Side-chain recognition at the surface of a nuclear transport factor 2 family protein

This site on a nuclear transport factor 2 family protein from Sphingobium poses a problem of mixed chemistry. Its strands and helices present nonpolar side chains interspersed with acidic, basic and amide groups, and a binder must cover the former without stranding the latter. The binder here is a 63-residue miniprotein. All structures and outcomes are computed, so any change in binding is a prediction rather than a measurement.

Target sequence: MTHPNPVEAVLKAAYTLDEAVDAKDWRRVRRCFTPTVTVRIGVLVGDEAAMVPVDDLVTGIASLNPPAKTSCHMLLNPIVSVTAERATLRAKRYGWAGCEELTPPLHELWGLLSYDFRLADGEWLIEEMGLVTLREAGNQEVALFRGVAQS

Starting binder sequence: MRLEDYFDDDHPLVKFAYEIIAKNHGDEKAAKIYSDYKSHPDEESPDYEYFDEALYRLILLLQ

Folding the sequences together gives this model.
């Protein structure tokens, strides 16, 4: 096996997360991240963030992706920068979520995706993630769906 | 839309949203913001909108 170049390896790590979430493969999702992950949202001052343990992060993601909810995450026009054992990815995000138990059964999102990576033991792991939402369409209740009131 | 109807106090995402606000704005302000969210004046309260917005942005990032 030849070594993939660093840009291709970083892209593969990002695509792997999206595939794993859509497949609801939570063990594979967990392996995409460092043991603690910075989650960045911009609410009050436009750049709020906190570090969370990866197990709590995966629990949160799984709670939003119950069996009755389907998803499709797309990562478009990526810009990757690699410096030593760190990398950044910035891309357009398009995604939809579907839940046939709701009417309308679809929610769509367009945004700006940000991942920061660290190379650890030969793997590019996500140590920080963020999203800037540019547009939504459809039924917001699909985005909030966690099961038939089953939390 | 009222996110309180979808998420109770013990939900991990509610805890994450609270922790983010507390880390960036201090415990006193976070408690005030969360208290206003729970007492839920329906609209026009800037403090209510802050927690609601933080939780929703977290949901959109993580789903």
């Amino acid at each position: 096996m030849t070594h993939p170049n660093p840009v291709e390896a970083v892209l593969k790590a990002a695509y792997t997360l999206d595939e794993a979430v859509d497949a609801k493969d939570w063990r594979r999702v967990r392996r995409c991240f460092t043991p603690t992950v910075t989650v960045r949202i911009g609410v009050l001052v436009g750049d709020e963030a906190a570090m969370v343990p990866v197990d709590d992060l995966v629990t949160g993601i799984a709670s939003l992706n119950p069996p009755a909810k389907t998803s499709c995450h797309m990562l478009l026009n990526p810009i990757v920068s690699v410096t030593a054992e760190r990398a950044t990815l910035r891309a357009k995000r398009y995604g939809w979520a579907g839940c046939e138990e709701l009417t309308p059964p679809l929610h769509e999102l367009w945004g700006l995706l940000s991942y920061d990576f660290r190379l650890a033991d030969g793997e590019w792991l996500i140590e920080e993630m963020g999203l800037v939402t540019l547009r939504e369409a459809g039924n917001q209740e699909v985005a909030l769906f966690r099961g038939v009131a089953q939390s | 839309m009222r996110l309180e109807d979808y998420f109770d106090d013990d939900h991990p995402l509610v805890k994450f949203a609270y922790e983010i606000i507390a880390k960036n704005h201090g415990d006193e302000k976070a408690a005030k913001i969360y208290s206003d969210y729970k007492s839920h004046p329906d609209e026009e309260s800037p403090d209510y909108e802050y927690f609601d917005e933080a939780l929703y942005r977290l949901i959109l990032l993580l789903q």

Each variant is compared with the parent sequence, the best design up to that point. Substituted positions belong to the binder, and the residues they touch belong to the target.

The first variant combines D to V at position 5, a loop residue with no steady target contact, and R to K at position 57, where arginine in the binder's last helix rests on target I41 and V43. It is predicted to improve binding and becomes the parent sequence. V5 also stays clear of the target, and K57 keeps only I41, so the contacts do not explain the gain.

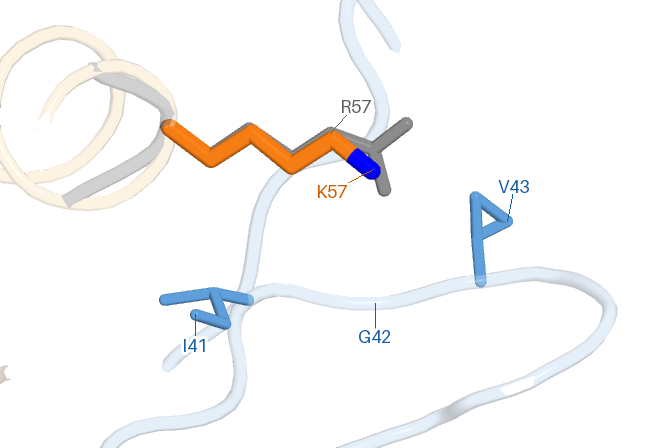
R to K at position 57 beside target I41, G42 and V43, with the old side chain gray, the new one orange and target residues blue. Here and below, any dashes link polar atoms that lie close in one sampled model; the text follows the consensus of the predictions, so the two can differ.

In the binder's first helix, I20 lies against target I41, E48, A49 and A50. With I to F at position 20, the design ranks about the same, and isoleucine stays. The ring adds target V39, while binder L62 loses target M129. The patch appears to accept extra bulk without rewarding it.

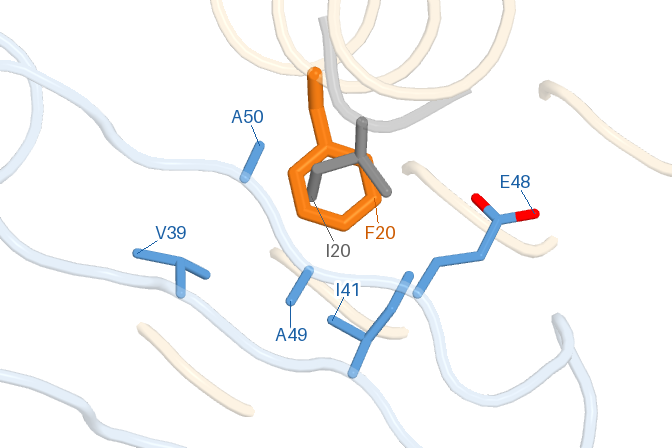
I to F at position 20, with target V39, I41, E48, A49 and A50.

Two neighbors in the last helix change together: I to L at position 59, which touches target L64 and L144, and L to F at position 60, which touches L109, T133 and E136. The modelled interface deteriorates. L59 adds A143 and F60 trades T133 for H107, while binder Y56 loses Q140 and L144. The larger ring may disturb the nearby tyrosine, although neither substitution is isolated.

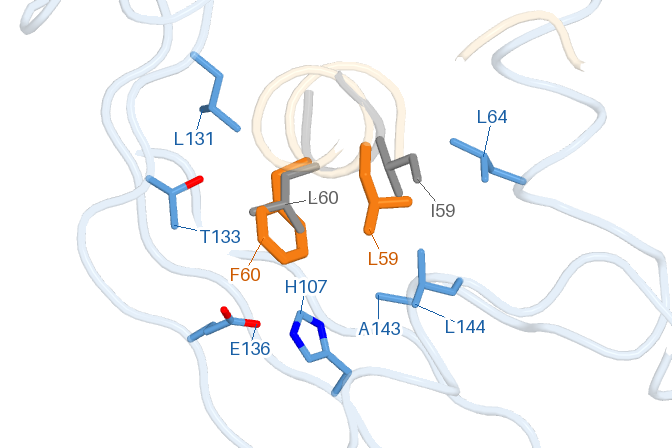
I to L at position 59 and L to F at position 60, with target L64, H107, T133, E136 and L144.

Binder Y56 hydrogen-bonds to target E136 and Q140 and packs against both, as well as L144. Y to T at position 56 gives a poorer predicted binder. Threonine only grazes Q140, and binder L60 loses target T133. Threonine has a hydroxyl too, but it is probably too short to reach the same partners.

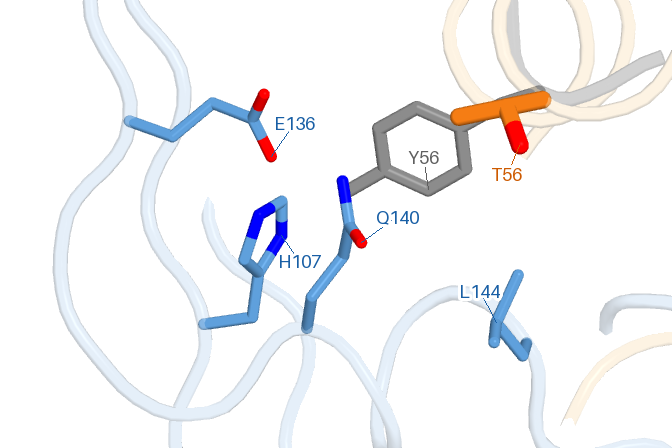
Y to T at position 56, with target E136, Q140 and L144.

Another variant makes Y to F at position 56, along with two loop substitutions: M to W at position 1, which brushes target Q140 and L144, and F to K at position 7, which rests on R146. It ranks worse. W1 and K7 find no steady partners, and F56 keeps the packing but lacks the hydrogen bonds. This suggests that tyrosine needs both ring and hydroxyl, though the loop changes may contribute.

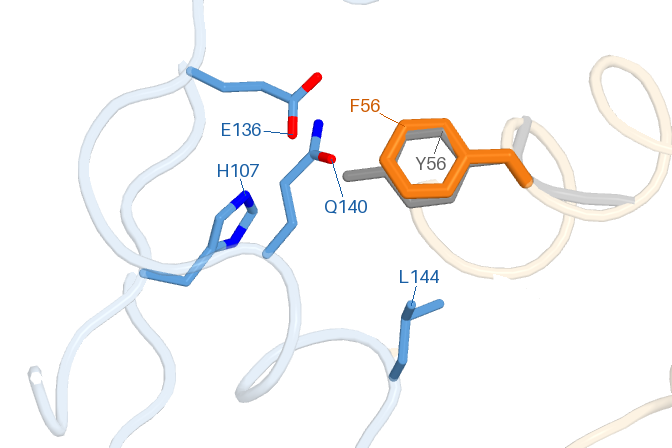
Y to F at position 56, with target H107, E136, Q140 and L144.

Binder N24 touches target E48 and hydrogen-bonds to the backbone of A49. N to K at position 24 is predicted to boost binding and enters the parent sequence. Lysine gives up the hydrogen bond for a salt bridge with E48, and binder E19 and L58 pick up target A50 and V39. A flexible, positive side chain plausibly suits this acidic loop.

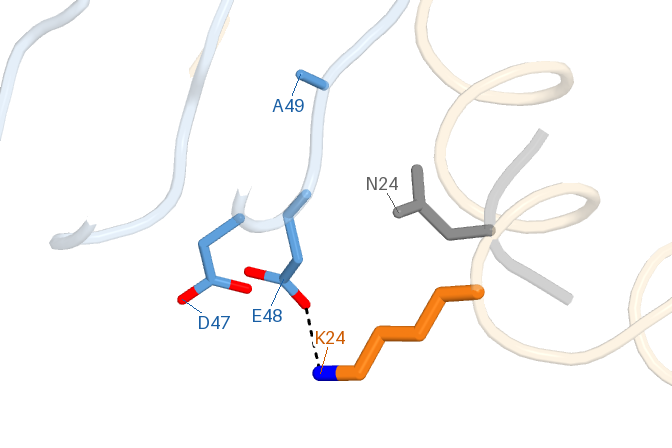
N to K at position 24, with target D47, E48 and A49.

Next come F to Y at position 7, which touches target L64 and R146; L to Y at position 61, which lies on M129, G130 and L131; and Q to I at position 63. This terminal glutamine touches L64 and A143, hydrogen-bonds to K69, and makes backbone hydrogen bonds to N65 and H73. The variant is a far poorer predicted binder. No reliable bound arrangement emerges, so its contacts cannot be read. Crowding at 61 and loss of the amide at 63 are both possible causes.

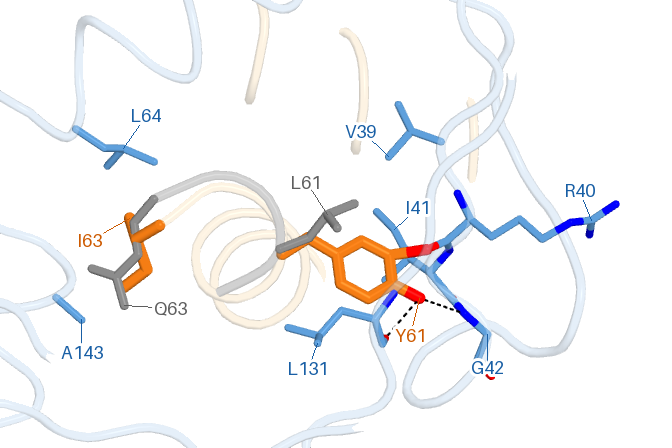
L to Y at position 61 and Q to I at position 63, with target V39, L64, L131 and A143.

Binder E19 rests on target A50. E to R at position 19 leaves predicted binding essentially unchanged and is not retained. Arginine keeps A50 and adds a hydrogen bond to the backbone of M51. Indifference to a charge reversal suggests a peripheral position.

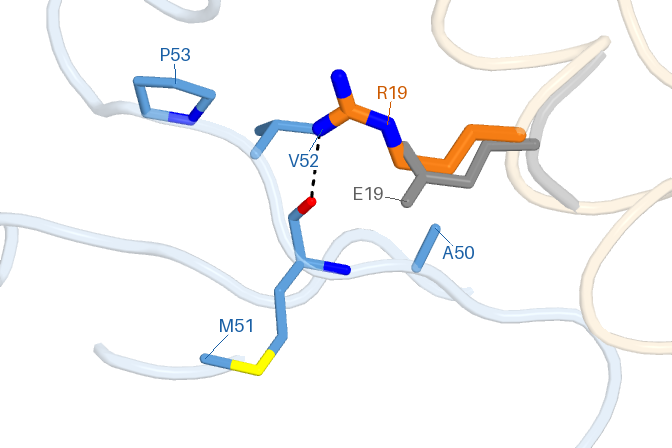
E to R at position 19, with target A50, M51 and V52.

E to G at position 19, beside target A50, is then joined by I to A at position 59, which touches L64 and L144, and L to F at position 62, which touches L57, I61 and M129. The combination is predicted to impair binding. G19 scarcely meets A50, and A59 keeps only L64. F62 loses M129 but gains V39, G60 and a backbone hydrogen bond to N65. Altered nonpolar packing could be responsible, as could glycine's tendency to loosen a helix.

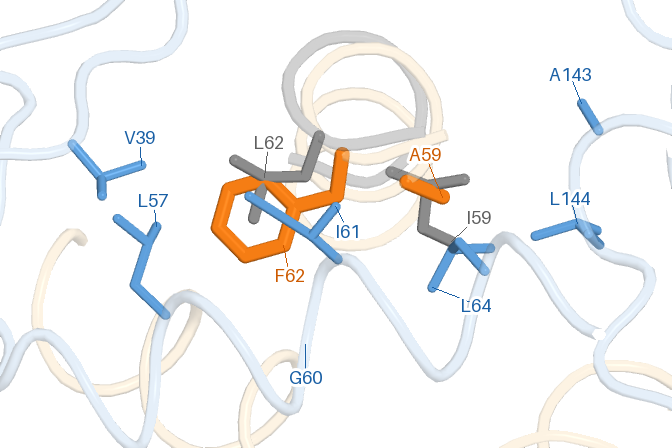
I to A at position 59 and L to F at position 62, with target V39, L57, I61, L64 and L144.

Binder Y6 touches target L144 and makes a backbone hydrogen bond to R146, E19 rests on A50, and E53 has no steady partner. Y to K at position 6, E to A at position 19 and E to R at position 53 together yield a better predicted binder, and all are carried forward. K6 keeps only the backbone bond, A19 grazes A50, and R53 remains free. Binder K24 moves its salt bridge from target E48 to D47. A less negative binder may suit the site's carboxylates, but no single substitution can be credited.

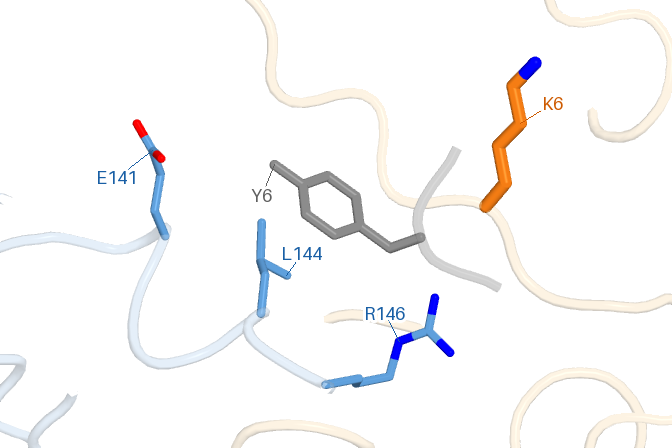
Y to K at position 6, with target E141, L144 and R146.

E to R at position 4 and E to K at position 49 replace two binder residues without steady target contacts. The ranking hardly moves, and the parent sequence stands. R4 forms a salt bridge with target E141, while K49 touches nothing consistently. Added positive charge is therefore no general remedy.

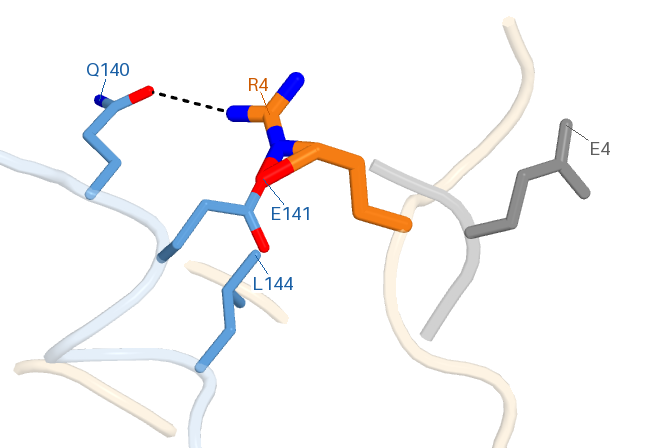
E to R at position 4, with target Q140, E141 and L144.

L to E at position 3, which covers target L144, is paired with K to M at position 57, which rests on I41. This is predicted to diminish binding. M57 keeps I41, whereas E3 leaves L144 and only skims E141. Exchanging a nonpolar contact for an acid near another acid is a likely cost, though the methionine's part is unresolved.

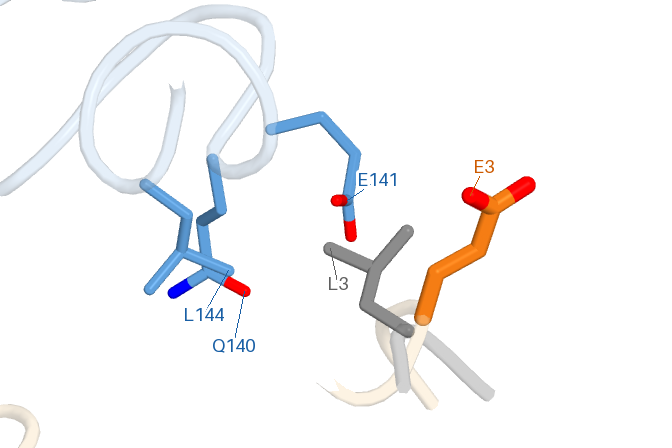
L to E at position 3, with target Q140, E141 and L144.

Binder A54 just reaches target I41. After A to V at position 54, the modelled interface is neither better nor worse, and alanine stays. Valine meets I41 more fully, but binder P12 loses target G60, which may offset any benefit.

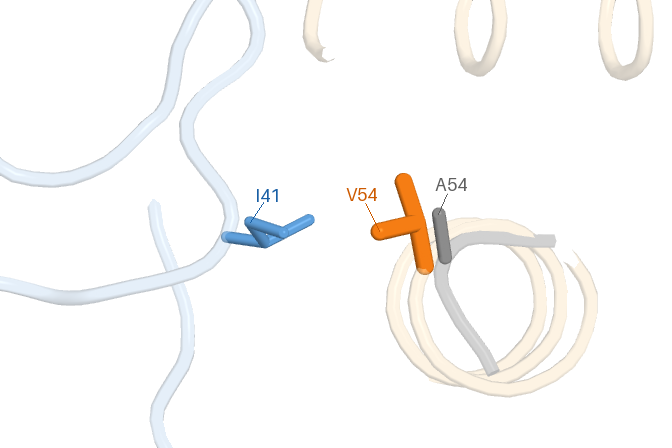
A to V at position 54, with target I41.

Binder L61 lies across the strand carrying target M129, G130 and L131. L to F at position 61 ranks worse. The ring keeps these partners and adds V39, but binder L62 loses target M129, P12 loses G60, and Y50 loses its hydrogen bond to E48. Despite new contacts elsewhere, an aromatic ring here seems to unseat the binder, which would also fit the earlier tyrosine variant.

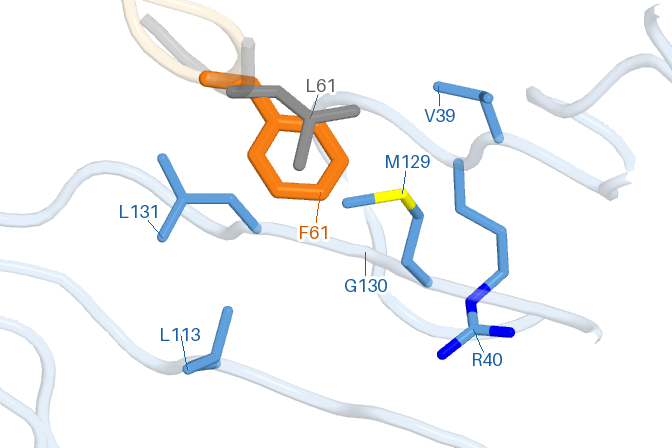
L to F at position 61, with target V39, M129, G130 and L131.

Binder I59 now touches target L64 and A143. With I to F at position 59, the modelled interface deteriorates. Phenylalanine keeps both and reaches L144 and R146, so lost contacts are not the explanation. Since variants containing leucine or alanine here also rank worse, isoleucine's particular shape may matter.

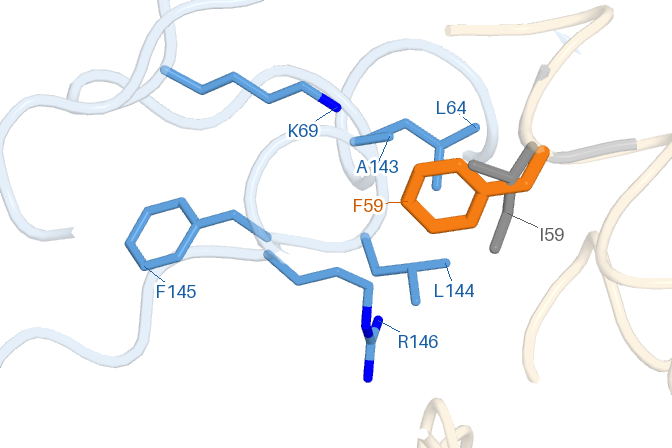
I to F at position 59, with target L64, A143, L144 and R146.

A further variant makes K to E at position 6, whose backbone bonds to target R146; K to D at position 24, which pairs with D47; and Q to L at position 63, which bonds to N65, K69 and H73. It ranks far worse. E6 keeps its backbone bond, but D24 loses the salt bridge and sits near the like charge of E48. L63 retains H73 and A143 but loses L64, N65 and K69. Repulsion and lost hydrogen bonds probably both contribute.

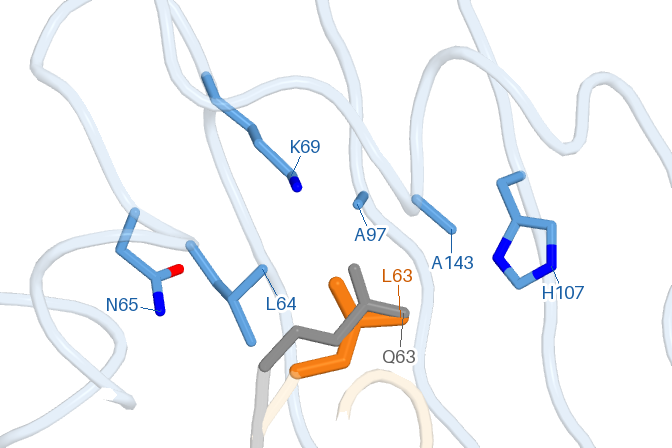
Q to L at position 63, with target L64, N65, K69 and A143.

The best design overall carries V5, K6, A19, K24, R53 and K57. It ranks far better than the starting binder, and its interface is predicted with confidence.

Final binder sequence: MRLEVKFDDDHPLVKFAYAIIAKKHGDEKAAKIYSDYKSHPDEESPDYEYFDRALYKLILLLQ

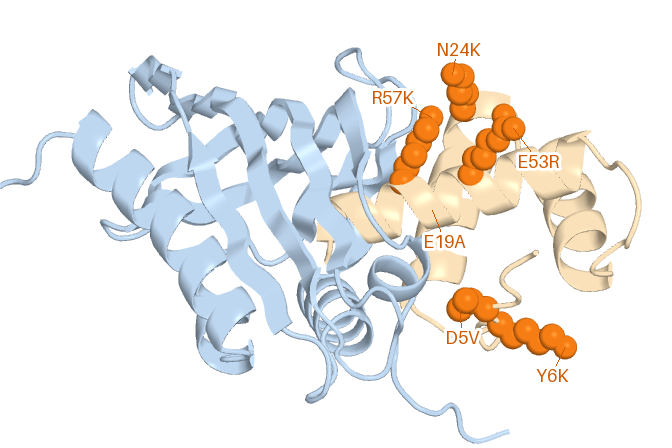
The final complex, with the target pale blue, the binder pale orange and side chains that differ from the start as orange spheres.

The predictions favor a binder whose last helix sets aliphatic side chains, I59, L60, L61 and L62, against target L64, L109, the M129 to L131 strand and I61. Binder L13, F16 and I20 extend that nonpolar surface, and L3 covers target L144. Around it, they favor tyrosine at 56 for target E136 and Q140, lysine at 24 for D47 and E48, and probably glutamine at 63 for K69, although that residue is never changed alone. They disfavor aromatic rings at 59 and 61 and a short side chain at 56. On the less direct evidence of combined substitutions, they also disfavor rings at 60 and 62, acids at 3 and 24, and a nonpolar residue at 63. Extra contacts at 4, 19, 20 and 54 bring no predicted advantage.